Designing a minibinder against a long-chain fatty acid–CoA ligase

The target is a long-chain fatty acid–CoA ligase from a Clostridiaceae bacterium, possibly just one domain of the enzyme.

Target sequence: MIITGRKKNVIVAKNGKNVFPEEIEFLLQQQPLIAEVVVSGVEGRDGDVLIQAEIFPDREAVDEDPELKGLPLTDERVKTKVEEQVREINRKLVAYKAVRSVVLRDEEFPKTTARKIKRQY

The site includes a helix bearing E22, E25, F26 and Q29, the strand around A35 and E36, an acidic patch at D58, E60 and E64, and the tail from R115 to Y121. The binder has 93 residues in four helices.

Starting binder: SELRRLLRRVKKLFRTHDRYPYFNPERKFAVLREIIRSWRRYARPRDRAIIERFVRAYLAAGDDVEAKIEAIEDMNDALEYSLEKLVRREENQ

All structures and binding effects here are computed, and only experiments could confirm them. Each step alters binder residues in the running best, initially the starting design.

The first step, K12→M in helix 1, lowers predicted affinity. The lysine hydrogen-bonds to the target backbone at Q29, Q31 and I34 and lies against Q29 and A35. The variant cannot be placed reliably on the target. Methionine has similar reach but no amino group to offer backbone carbonyls, which probably explains the loss.

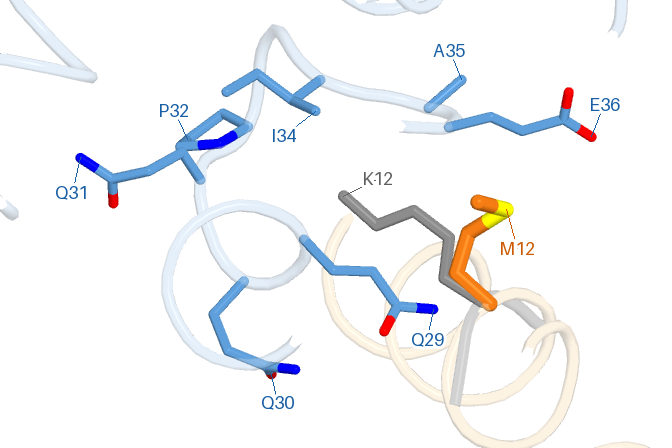
K12→M laid onto the earlier pose near target Q29, Q31, I34 and A35, with the old side chain gray, the new one orange and target residues blue. In every panel, a dashed line is a polar contact in that particular model; a bond that most other predictions lack is treated as absent in the text.

Predicted affinity falls with R8→L and L13→N, both in helix 1. Binder R8 forms salt bridges with target E60 and E64, while L13 rests on target F26. No dependable pose emerges. Losing either the charge pairing or the nonpolar contact could be responsible.

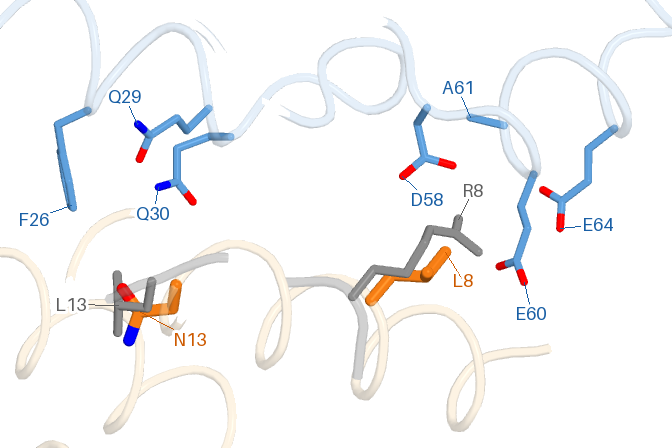
R8→L and L13→N, with target F26, E60 and E64.

N24→D, in the loop after helix 1, leaves predicted affinity about level. Neither side chain holds a steady target contact, although elsewhere binder Y81 leaves target Y121. The change is not kept.

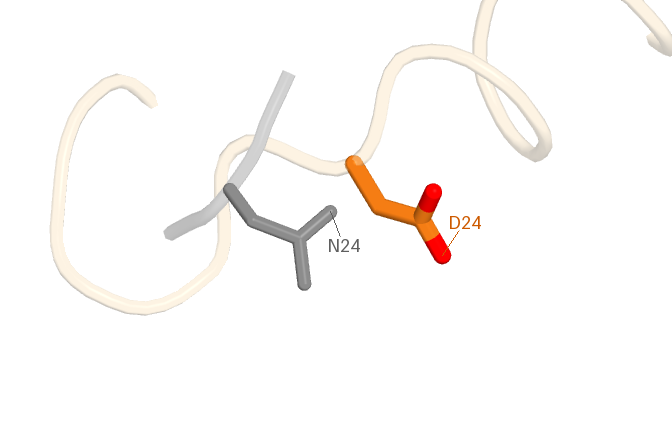
N24→D, with no target residue close enough to draw.

With S38→D in helix 2, predicted affinity is essentially unchanged. The position does not engage the target before or after, and binder R15 stops packing against target E36 at no evident cost. The starting design stays.

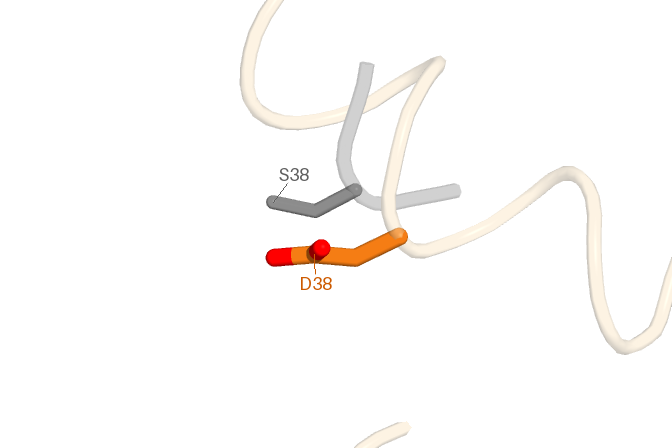
S38→D, with no target residue within drawing range.

Pairing R9→E in helix 1 with D77→Q in helix 4 makes predicted affinity fall. Binder R9 only grazes target Q30, as D77 does target I117 and K118, yet the variant's placement is uncertain. Such light contacts explain little, though both changes might weaken longer-range attraction to charged parts of the site.

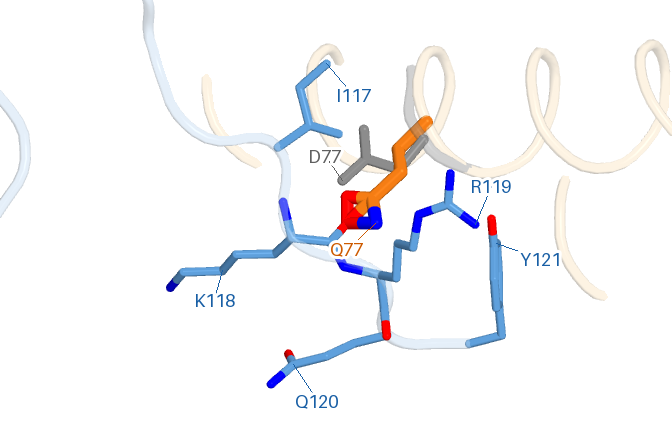
D77→Q beside the target tail, I117 to Y121.

R27→E in helix 2 makes little difference to predicted affinity. The arginine lies against target F26, but the glutamate variant has no trustworthy pose, so its contacts are unknown. It is set aside.

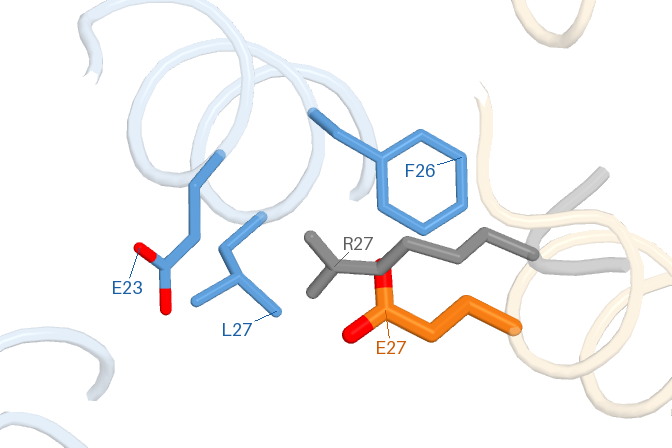
R27→E near target E23, F26 and L27.

Predicted affinity rises when I50→P in helix 3 is combined with D74→R in helix 4. Position 50 gives up its contact with target Y121, and position 74 has no steady partner in either form. The binder shifts, bringing its I69 against Y121 while its Y81 moves off. These contacts do not explain the gain or assign it to either change. Both enter the running best.

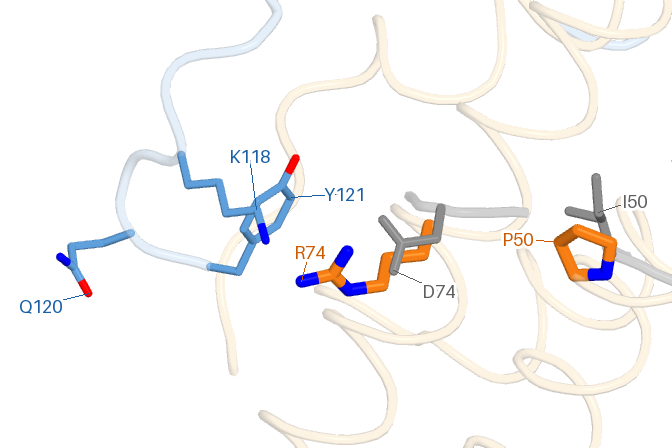
I50→P and D74→R, with target K118, Q120 and Y121.

R8→N with H17→K, both in helix 1, brings a large fall in predicted affinity and leaves the pose unresolved. Binder H17 only brushes target E22, whereas R8 pairs with target E60 and E64. Both variants lacking R8 have fared worse, suggesting that the acidic patch wants a long, positive side chain, but each carries a second change.

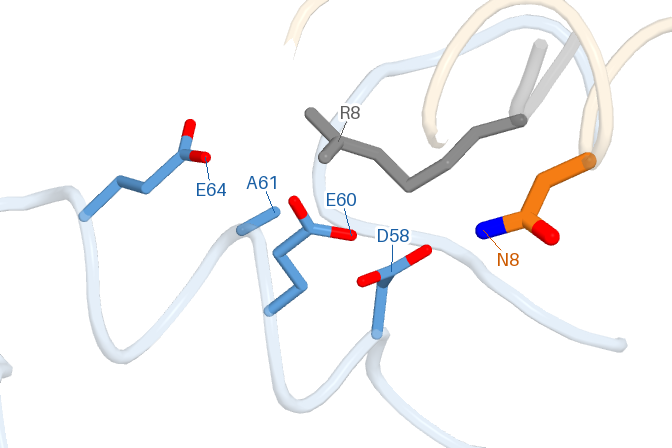
R8→N facing target D58, E60 and E64.

After R19→L at the end of helix 1, predicted affinity holds steady. Neither residue has a lasting target contact here. The pose moves, with binder V31 meeting target Q30 and binder I69 leaving target Y121, but the running best retains arginine.

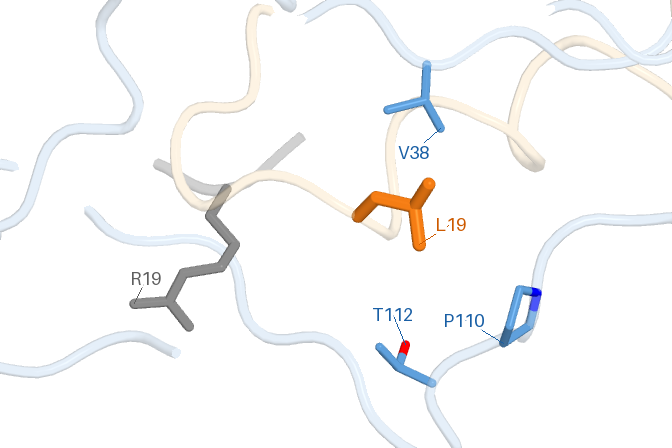
R19→L, with the old binder laid onto the new pose, near target V38, P110 and T112.

Two helix 1 changes, R9→Y and R15→L, together lower predicted affinity. Binder R9 makes only glancing contact with target Q30, while R15 has a salt bridge to target E36 that leucine cannot form. That loss is a plausible cause, but the variant has no reliable pose, and R9 has now been replaced in two unfavorable pairs.

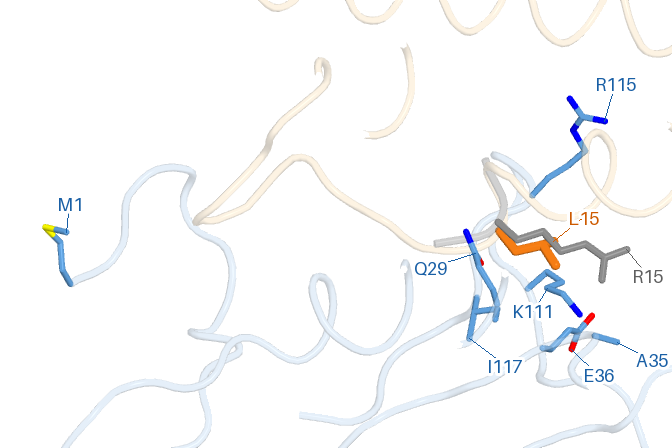
R15→L near target A35 and E36.

R27→L raises predicted affinity. Like the arginine, the leucine lies against target F26, but the binder settles differently. Its T16 now reaches F26, and its Y20 touches and hydrogen-bonds to target E25. Binder Y22 leaves target F20, and binder I69 leaves target Y121. Since glutamate brought no gain here, the benefit seems to come from placing a nonpolar side chain by the aromatic ring, more than from removing the positive charge. Leucine is carried forward.

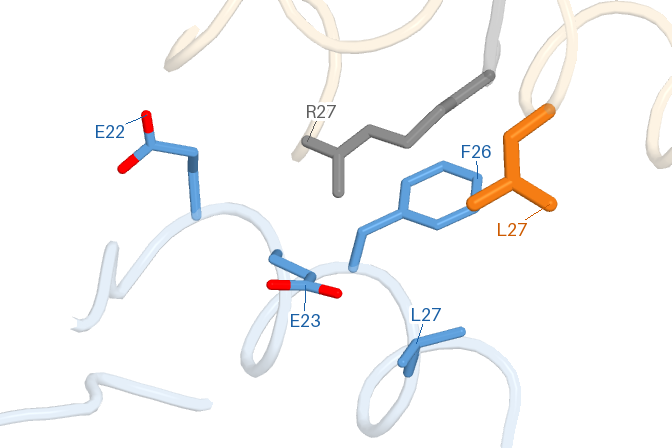
R27→L beside target E22, E23 and F26.

With T16→F in helix 1, predicted affinity rises sharply. Threonine touches only target F26, whereas phenylalanine spans E22, E25 and F26. The larger ring probably covers more of this helix face, meeting both the aromatic side chain and the carbon stems of the glutamates. Binder D77 also gains contact with target Y121, and binder E80 a salt bridge to target R119, while binder K28 and V31 leave target F26 and Q30, respectively. This becomes the running best.

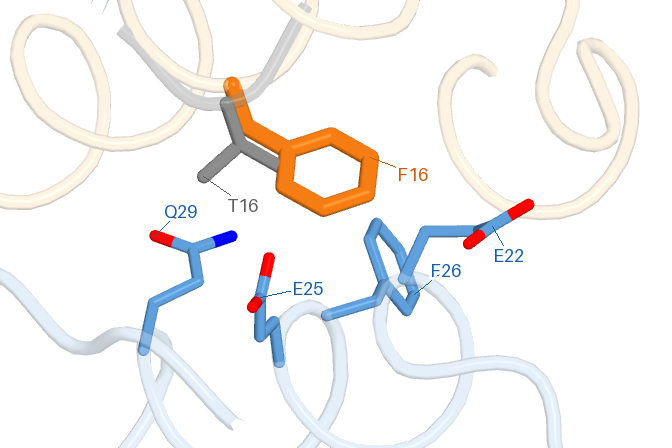
T16→F against target E22, E25, F26 and Q29.

Predicted affinity hardly moves with F14→R in helix 1. The phenylalanine's contact with target I117 disappears and arginine finds no replacement. As the pose shifts, binder R8 loses its salt bridge to target D58, and binder F54 and D77 lose interactions with target Y121. These contacts appear dispensable in this variant, which is not adopted.

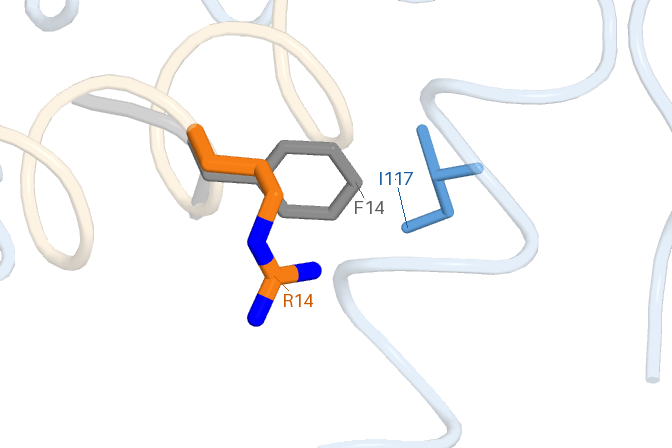
F14→R near target I117.

Combining L13→A in helix 1 with F23→G in the following loop causes a steep fall in predicted affinity. Binder F23 covers target E22, E23 and F26, while glycine just skims E22. Position 13 loses a light touch on F26 and keeps one on target Q29. Binder F14 also leaves target I117, and a new salt bridge from binder E73 to target K116 does not compensate. Removing the ring is the likelier cause, perhaps compounded by a more flexible loop, though the changes are not tested separately.

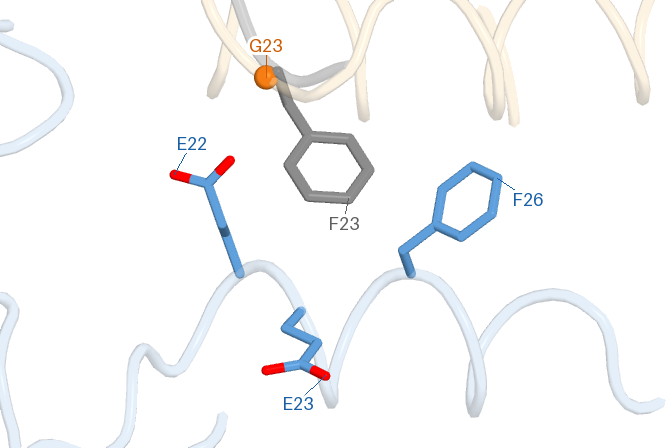
F23→G, with target E22, E23 and F26.

Predicted affinity falls for R19→F together with F54→Y in helix 3. In the running best, binder R19 now lies against target I3 and forms a salt bridge with target E25, whereas phenylalanine merely grazes target R6. Tyrosine at 54 loses the contact with target Y121. Binder E84 also loses its salt bridge to target R119, while binder F14 gains contact with R119 and V31 with target Q30. Either change could be responsible, and the earlier tolerance of leucine at 19 comes from a design in which the arginine had no steady partner.

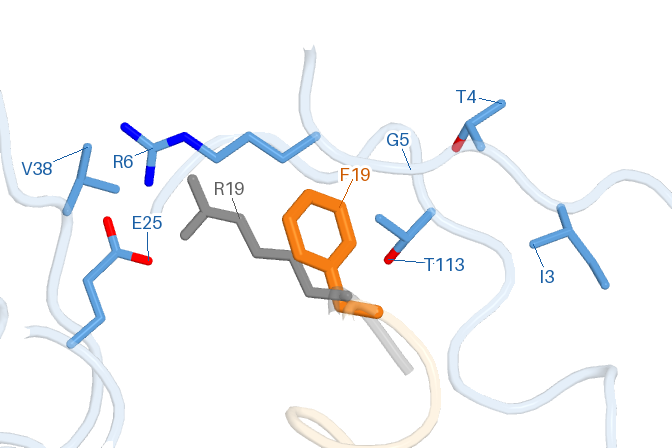
R19→F near target I3, R6 and E25.

F16→V with F54→N sends predicted affinity far down. Valine touches target F26 and Q29 but no longer reaches E22 or E25. Asparagine does not hold target Y121, and binder F14 leaves target I117. Valine resembles the original threonine in size, so the result fits a need for a large ring at 16, although position 54 may contribute.

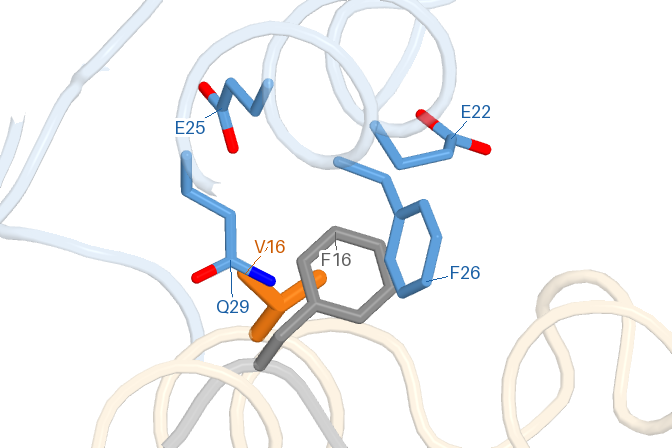
F16→V, with target E22, E25, F26 and Q29.

E80→Q in helix 4 has no clear effect on predicted affinity. The glutamate touches target R119 and forms a salt bridge with it, while glutamine makes no steady contact. That pairing seems to add little, perhaps because binder E84 also pairs with R119. Glutamate stays.

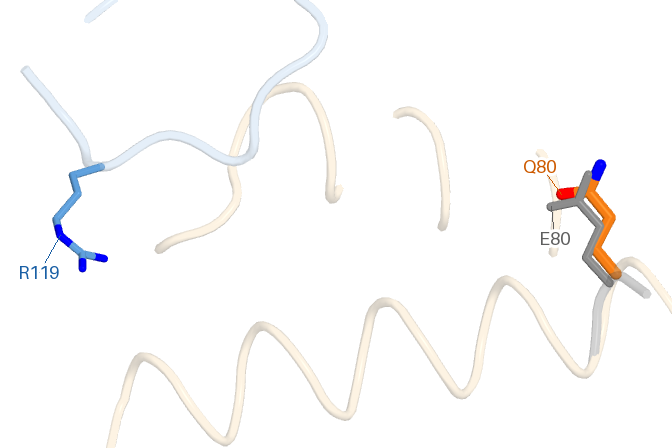
E80→Q beside target R119.

For D18→L in helix 1, predicted affinity is again much the same. Contact with target R115 gives way to a faint touch on target A114, and binder R4 loses its salt bridge to target E60. Neither loss appears costly, and the running best stands.

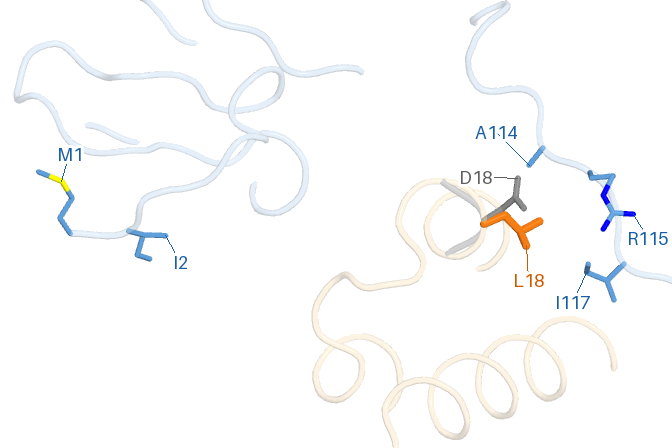
D18→L near target A114 and R115.

The best design overall carries T16→F, R27→L, I50→P and D74→R. Its predicted affinity is far above that of the start, and its interface is modelled with confidence.

Final binder: SELRRLLRRVKKLFRFHDRYPYFNPELKFAVLREIIRSWRRYARPRDRAPIERFVRAYLAAGDDVEAKIEAIERMNDALEYSLEKLVRREENQ

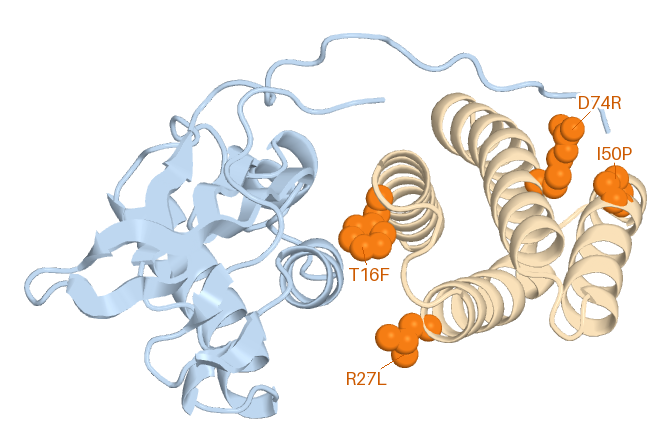
The final complex, with the target pale blue, the binder pale orange and the side chains that differ from the start as orange spheres.

The predictions favor nonpolar cover for the target helix around F26: a large aromatic ring at binder position 16 and leucine at 27, each supported by a single change, and probably phenylalanine at 23. They also favor lysine at 12, where it can hydrogen-bond to the target backbone at Q29, Q31 and I34. Evidence from paired changes supports arginine at 8 for the acidic patch and, more tentatively, arginine at 15 near target A35 and E36 and at 19 near target E25.

At the target's tail, binder P50, F54, D77, A78 and Y81 gather around Y121 in the final model. P50 and R74 are best kept together, since their benefit is never separated. Positions 14, 18 and 80 each tolerate the substitution tried, as do 24 and 38 in the starting design. The predictions argue mainly against shrinking the rings at 16 and 23 or stripping the positive charges from 8 and 12.